# Editing a nanobody against a bacterial toxin

The starting design is a 123-residue nanobody that reaches a bacterial toxin with all three CDR loops and part of its framework. The structures are computed, and every binding outcome comes from a prediction about the interface, never a measurement.

Target, possibly one domain of the toxin: MSEFDWNDEKNLFLEKTRGIGFEDVVFHIHNGDVLDVIRHPDKDRYPNQNIIILNVEGYVYLVPYVKEKGTRFLKTIIPSRKATREYLA

Starting design: QVQLVESGGGLAKPGGSLRLSCVATGTSFTILIAGWYRQAPGKDRELVAEITRDGSAAYADSVKGRFTISRDDAKNAVYLQMSDLKSEDTAVYYCNIFARIRRGSGTVARDYWGQGTRVTVSS

Predicted complex (target, then binder):
């Protein structure tokens, strides 16, 4: 069973618009760039989501995911100046 | 590497209680998020409960109010207190830990799975 999964159309969109896709996320997870995993703070809208706090070459990205049958289904990739200051200051 | 040892499974009657334990051993690791999964024969593995480093927990709807997950980072242990057990709770229960591990001059983040502990609930 795959460790990670995602929507392919979303992945292409992120690659084109933000220069980073889910394959880059998996690469950085496997290269020790995970700083933390937290519950999604908006529990009303996203009660089943956790967020991977990821360091990508000195900048922090938030990677929300849901767990499905032991696989992490990655939802999106959000650059965060606040988290960069909070985790990498 | 990290090794996980589950214990506490066994036979229980409906309405009974069991406490599962999962102890992680290994060199220089941090548990980022931990959880318990279960798999009944002929069914897919499902998440039962998970807990983040700050103690925030989430539960499957089928176990809310009956099961409690906890962690003790000093012991590198994860626990599942099961109360008011039902026949549908019968399954093999697996501990899962997503851990950041020191490896050479760097770190990696990786999932580890226990071998499973069997829980049987029958009258």
């Amino acid at each position: 069973m795959s460790e990670f999964d995602w929507n392919d159309e979303k992945n292409l969109f992120l690659e084109k618009t933000r220069g980073i896709g889910f394959e880059d996320v998996v690469f950085h997870i496997h290269n020790g760039d995970v700083l933390d995993v937290i519950r999604h703070p908006d529990k009303d809208r996203y009660p089943n989501q956790n967020i991977i706090i990821l360091n990508v070459e000195g900048y922090v990205y938030l990677v929300p995911y849901v767990k499905e049958k032991g696989t992490r289904f990655l939802k999106t990739i959000i650059p965060s100046r606040k988290a960069t200051r909070e985790y990498l200051a | 590497q990290v090794q996980l040892v589950e214990s506490g499974g066994g036979l229980a009657k409906p309405g009974g209680s069991l406490r599962l334990s999962c102890v992680a051993t290994g060199t220089s690791f941090t548990i980022l998020i931990a959880g318990w999964y279960r798999q009944a024969p002929g069914k897919d593995r499902e998440l039962v409960a998970e807990i983040t480093r700050d103690g925030s927990a989430a539960y499957a709807d089928s176990v809310k109010g009956r099961f409690t997950i906890s962690r003790d980072d000093a012991k590198n242990a994860v626990y599942l207190q099961m109360s008011d057990l039902k026949s549908e709770d019968t399954a093999v229960y697996y501990c899962n830990i997503f851990a950041r591990i020191r490896r050479g001059s760097g770190t990696v983040a990786r999932d580890y799975w226990g071998q499973g502990t069997r829980v049987t609930v029958s009258s």

Numbering runs sequentially along each chain, without an antibody scheme. In CDR1, L32 and I33 rest on the target's V37. In CDR2, E50 forms a salt bridge with target R39. In CDR3, F98 lies against target I29, V37 and R72, D111 pairs with that same arginine, and T107 and A109 hydrogen-bond to the target's backbone. Framework residues Y37, D44 and W113 meet the target's K67 to G70 stretch.

Each candidate is made from the running best and compared with it.

## R to N at position 100

Does R to N at position 100 raise, lower or preserve predicted binding? It raises it. In CDR3, R100 hydrogen-bonds to the backbone of target V34 and L35. N100 keeps only the V34 bond, and binder T107 loses a bond to target G32, so the contacts do not explain the gain. A shorter side chain may be easier to accommodate. This becomes the running best.

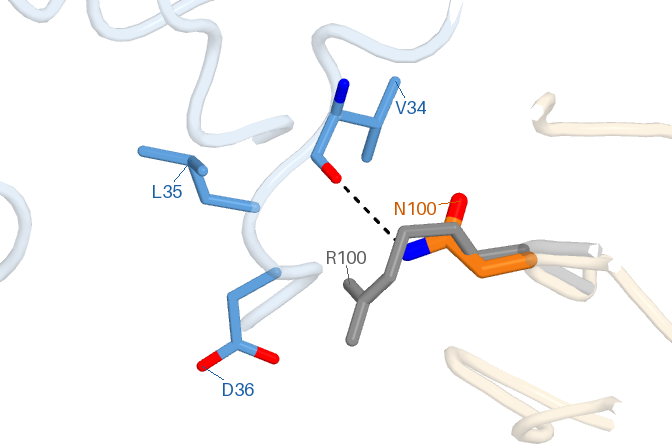
R to N at position 100 beside target V34, L35 and D36, with the old side chain gray, the new one orange and target residues blue. Each close-up shows one of several predicted models, with close polar atoms joined by dashes; a bond that most other predictions lack is treated as absent in the text.

## F to L at position 98

What is the verdict on F to L at position 98? Unfavourable, with far weaker predicted binding. F98 spans target I29, V37 and R72, while L98 reaches only R72. Leucine is hydrophobic too, but probably too small to cover this patch. F98 stays.

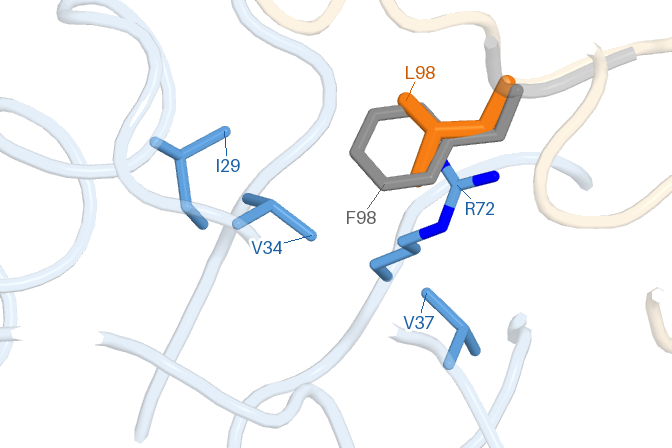
F to L at position 98, with target I29, V34, V37 and R72.

## A to V at position 58, F to Q at position 98

Do A to V at position 58 and F to Q at position 98 make the binder stickier? No, it is predicted to be far less sticky. The model cannot place this candidate reliably, so its contacts are unknown. Previously, A58 in CDR2 touched target R39. Losing the ring at 98 is a plausible cause, given the leucine result, but the edits are not separated. Both are dropped.

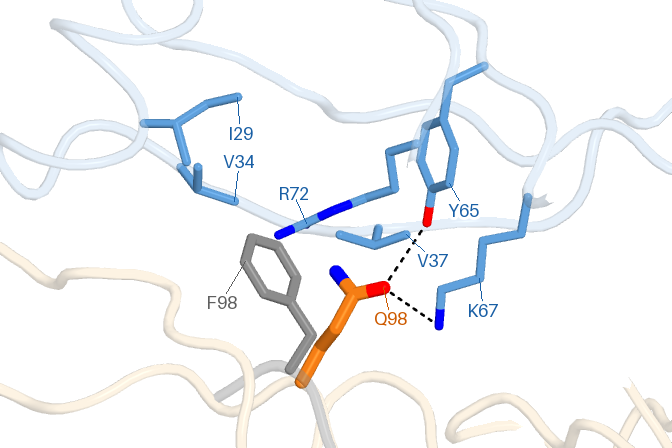
F to Q at position 98, with target I29, V34, V37, Y65, K67 and R72.

## R to I at position 53

With R to I at position 53, is the binder expected to keep, gain or lose binding? It is likely to lose binding. R53 in CDR2 only grazes target L35 and D36, and I53 grazes D36 alone. Such faint contacts explain little, though a positive charge may help near that aspartate. R53 stays.

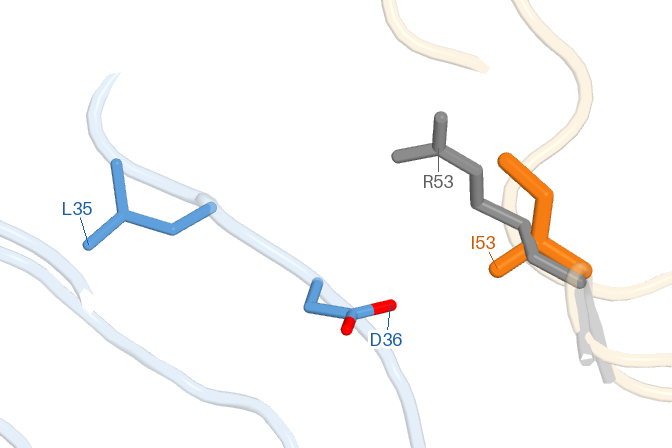
R to I at position 53, with target L35 and D36.

## A to I at position 58, R to M at position 110

Do A to I at position 58 and R to M at position 110 raise, lower or preserve predicted binding? They roughly preserve it. I58 keeps alanine's contact with target R39 and adds N48. In CDR3, R110 brushed target H30, whereas M110 has no lasting contact. The extra packing brings no net benefit, and the running best stands.

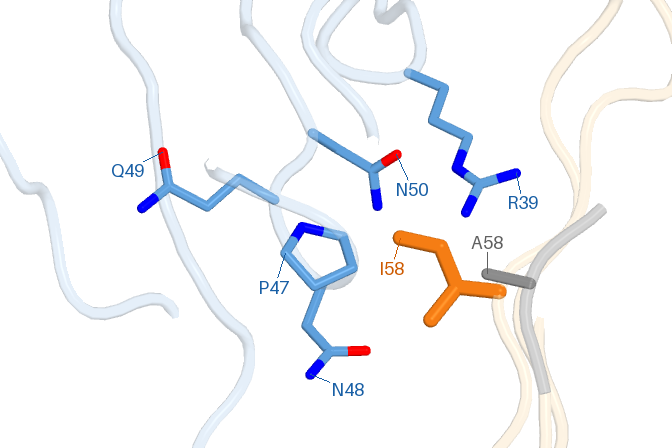
A to I at position 58, with target R39, P47, N48, Q49 and N50.

## A to N at position 58, V to S at position 108

What is the verdict on A to N at position 58 with V to S at position 108? Favourable: predicted binding improves. N58 rests on target R39 as alanine did. V108 in CDR3 only skimmed target H30 and G32, but S108 sits against H30 and hydrogen-bonds to its backbone. Binder A109 also gains a backbone bond with target I29. A small polar residue may settle the loop against this helix end, although neither edit is tested alone. Both enter the running best.

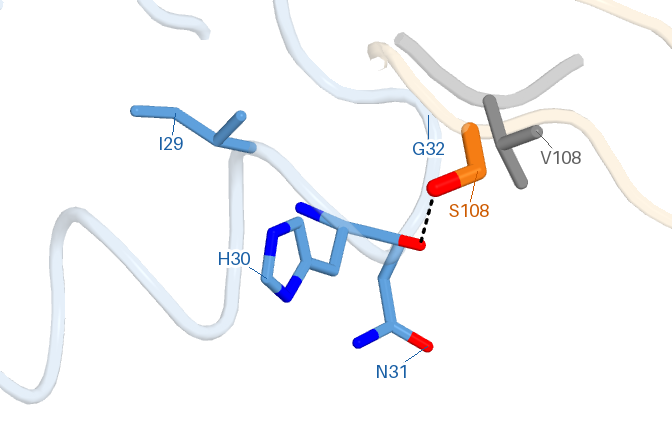
V to S at position 108, with target I29, H30, N31 and G32.

## L to R at position 32, T to Y at position 52

Do L to R at position 32 and T to Y at position 52 make the binder stickier? No, far less sticky in the prediction. R32 keeps leucine's contacts with target V34 and V37 and adds backbone bonds to V34 and L35. Y52 extends threonine's contact with target I38 to R39 and N50. These richer contacts do not account for the loss, though two bulky residues may crowd the target's strand. Neither is kept.

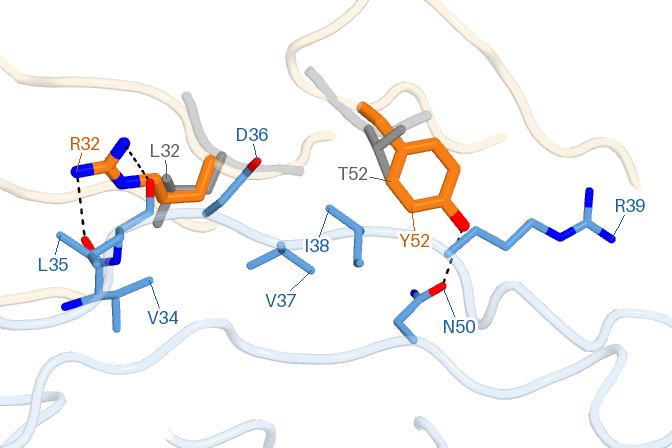
L to R at position 32 and T to Y at position 52, with target V34 through R39 and N50.

## R to K at position 53, N to Y at position 100

With R to K at position 53 and N to Y at position 100, should the binder keep, gain or lose binding? It is predicted to lose binding. K53 retains the charge but gives up arginine's light touch on target L35 and D36. Y100 only skims target V34, losing asparagine's backbone bond. Either edit could be responsible, and both are dropped.

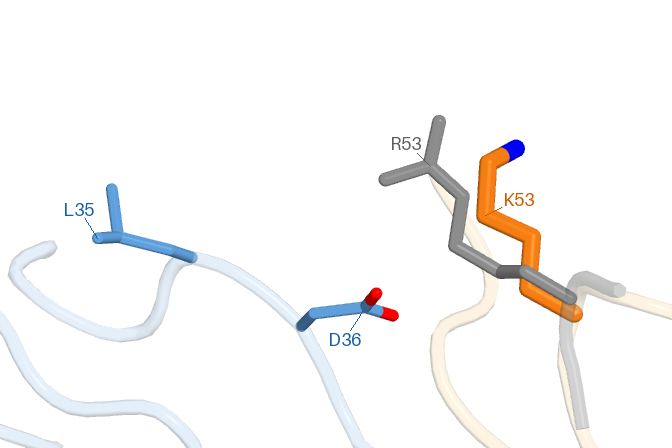
R to K at position 53, with target L35 and D36.

## I to L at position 33, D to N at position 111

Do I to L at position 33 and D to N at position 111 raise, lower or preserve predicted binding? They lower it sharply. L33 lies on target V37 just as isoleucine did. D111 had salt bridges with target K67 and R72, while N111 offers hydrogen bonds to target E3 and R72. Losing the salt bridges may outweigh removing a like charge near E3, but that edit is not isolated. The running best is unchanged.

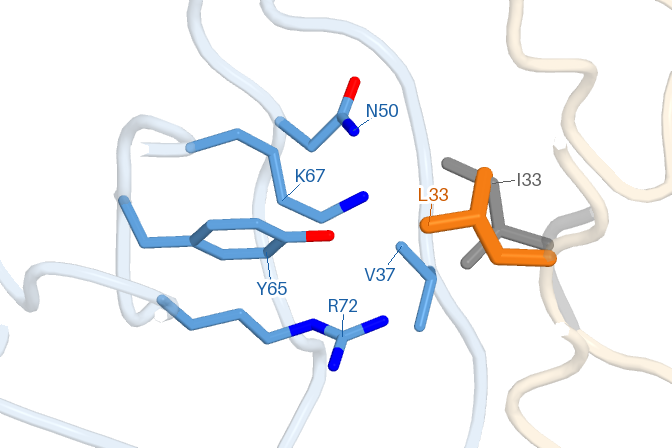
I to L at position 33, with target V37, N50, Y65, K67 and R72.

## L to I at position 32, N to D at position 58

What is the verdict on L to I at position 32 with N to D at position 58? Unfavourable, with much weaker computed binding. I32 still touches target V34 and V37 and adds D36. D58 adds a salt bridge to the existing contact with target R39. Both look reasonable, and the contacts leave the drop unexplained. Neither is carried forward.

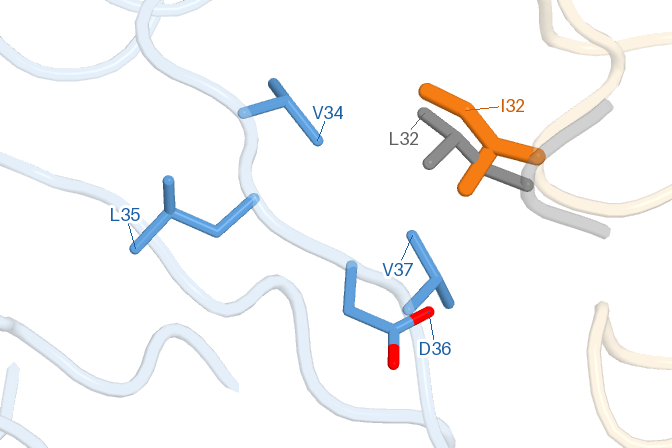
L to I at position 32, with target V34, L35, D36 and V37.

## L to E at position 32, I to V at position 33

Do L to E at position 32 and I to V at position 33 make the binder stickier? No, it is modelled as far less sticky. V33 keeps the contact with target V37. E32 loses leucine's contact with target V34 and brings a negative charge close to target D36. Repulsion may contribute, though earlier candidates also suffer without an acid here. Both edits are discarded.

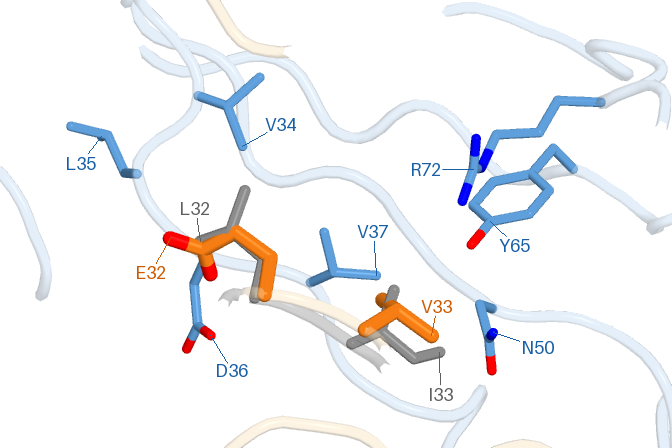
L to E at position 32 and I to V at position 33, with target V34 through V37, N50, Y65 and R72.

## I to D at position 33, T to V at position 52

With I to D at position 33 and T to V at position 52, is the binder expected to keep, gain or lose binding? It is likely to gain binding. D33 trades packing on target V37 for a hydrogen bond to Y65 and salt bridges with K67 and R72. V52 touches target V37, I38 and R39, where threonine touched only I38. The edits may be complementary, with the acid serving the basic patch while valine covers V37. Together they make the new running best.

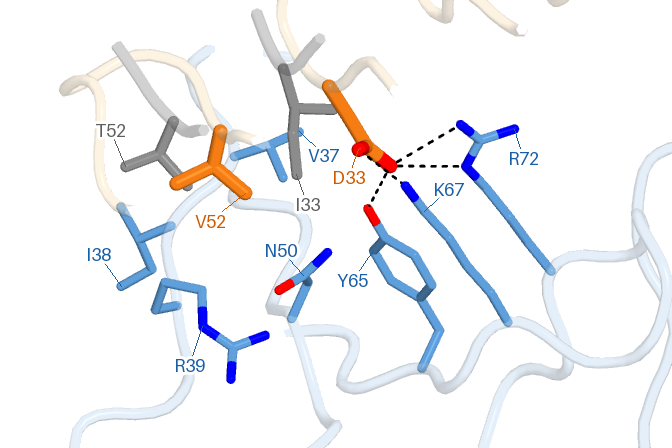
I to D at position 33 and T to V at position 52, with target V37, I38, R39, N50, Y65, K67 and R72.

## D to E at position 33, N to L at position 58

Do D to E at position 33 and N to L at position 58 raise, lower or preserve predicted binding? They lower it. E33 retains aspartate's partners and adds a bond to target N50. L58 touches target N48 but loses asparagine's hydrogen bond to it and the contact with R39. Binder E50 also loses its salt bridge to R39, so a weaker hold on that arginine may be the cost. D33 and N58 stay.

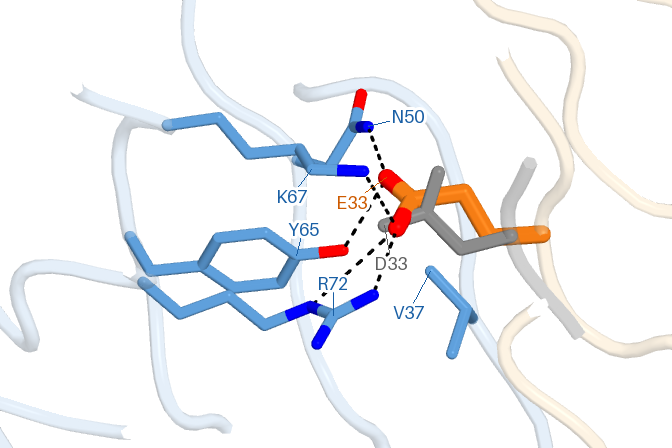
D to E at position 33, with target V37, N50, Y65, K67 and R72.

## D to L at position 33, A to R at position 34

What is the verdict on D to L at position 33 with A to R at position 34? Unfavourable, with weaker predicted binding. L33 forfeits the salt bridges and hydrogen bond, merely brushing target N50, Y65 and R72. A34 lightly touched target K67, but R34 finds no stable partner. Removing an acid and adding a base probably suits this positive patch poorly. Both edits are dropped.

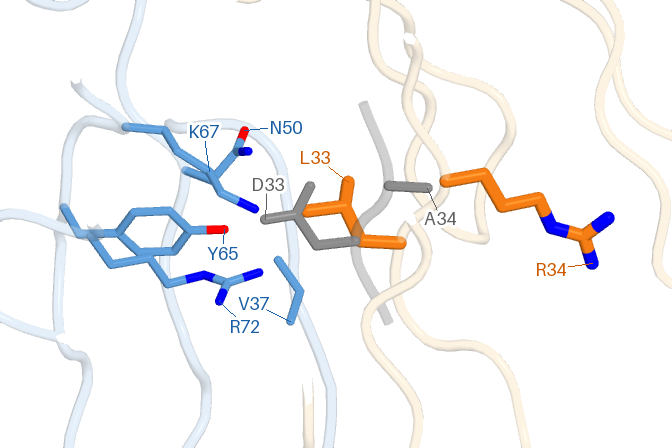
D to L at position 33 and A to R at position 34, with target V37, N50, Y65, K67 and R72.

## N to D at position 100

Does N to D at position 100 make the binder stickier? No, it is predicted to be about equally sticky. D100 loses the backbone bond to target V34 and only grazes that residue. This suggests that compact size matters more here than the bond does. N100 stays.

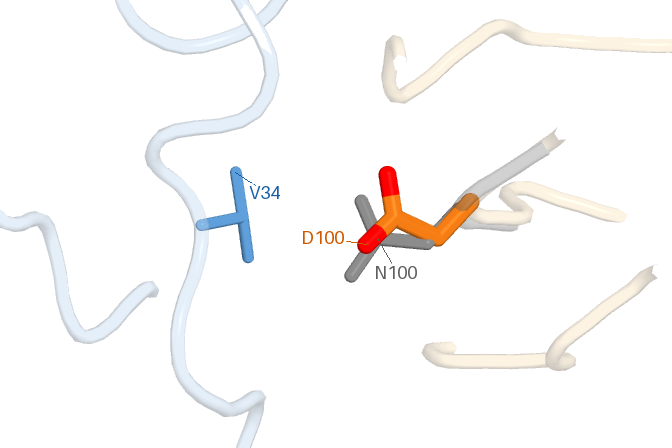
N to D at position 100, with target V34.

## L to Y at position 32, A to V at position 109

With L to Y at position 32 and A to V at position 109, is the binder expected to keep, gain or lose binding? It is likely to lose a great deal. No reliable placement emerges, so the new contacts are unknown. L32 lay on target V34, D36 and V37, while A109 sat against target I29 and V34, bonded to the I29 backbone. Either larger residue might overfill its site. Neither is kept.

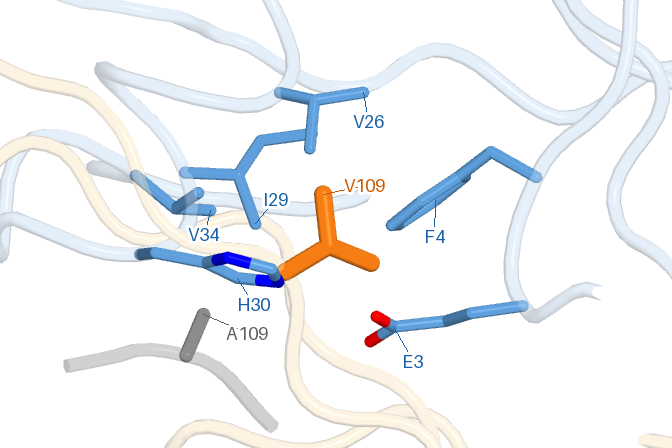
A to V at position 109, laid onto the earlier design's pose, with target E3, F4, V26, I29, H30 and V34.

## What this target wants

The best design overall carries D33, V52, N58, N100 and S108. It is predicted to bind far better than the starting design, with a confidently modelled interface.

Final design: QVQLVESGGGLAKPGGSLRLSCVATGTSFTILDAGWYRQAPGKDRELVAEIVRDGSANYADSVKGRFTISRDDAKNAVYLQMSDLKSEDTAVYYCNIFANIRRGSGTSARDYWGQGTRVTVSS

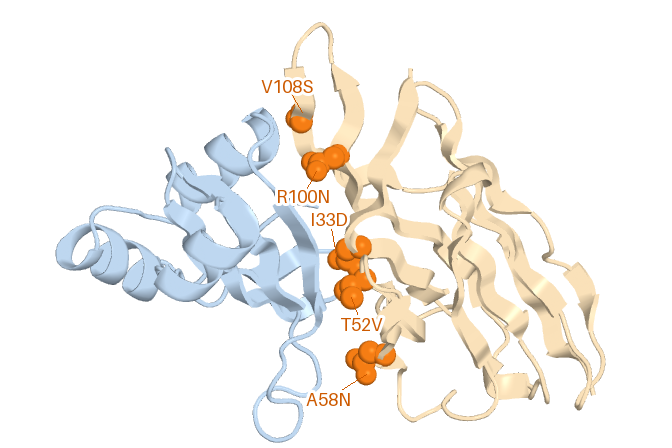
The final complex, with the target pale blue, the binder pale orange and side chains that differ from the start as orange spheres.

The predictions favour hydrophobic cover for target I29, V34 and V37, supplied by the binder's aromatic F98, along with L32, V52 and a small A109. They favour acids facing the target's basic residues: D33 and D111 at the K67 and R72 patch, E50 at R39 and K67, and the unedited D44 at K69. Compact polar residues suit binder positions 58, 100 and 108, and arginine suits 53, where it ends up paired with target D36.

The predictions argue against removing the ring at 98 or making 53 hydrophobic. Replacing L32, enlarging A109 and neutralising the acids at 33 or 111 also look risky, although that evidence comes only from paired edits. Extra contacts alone do not ensure better predicted binding.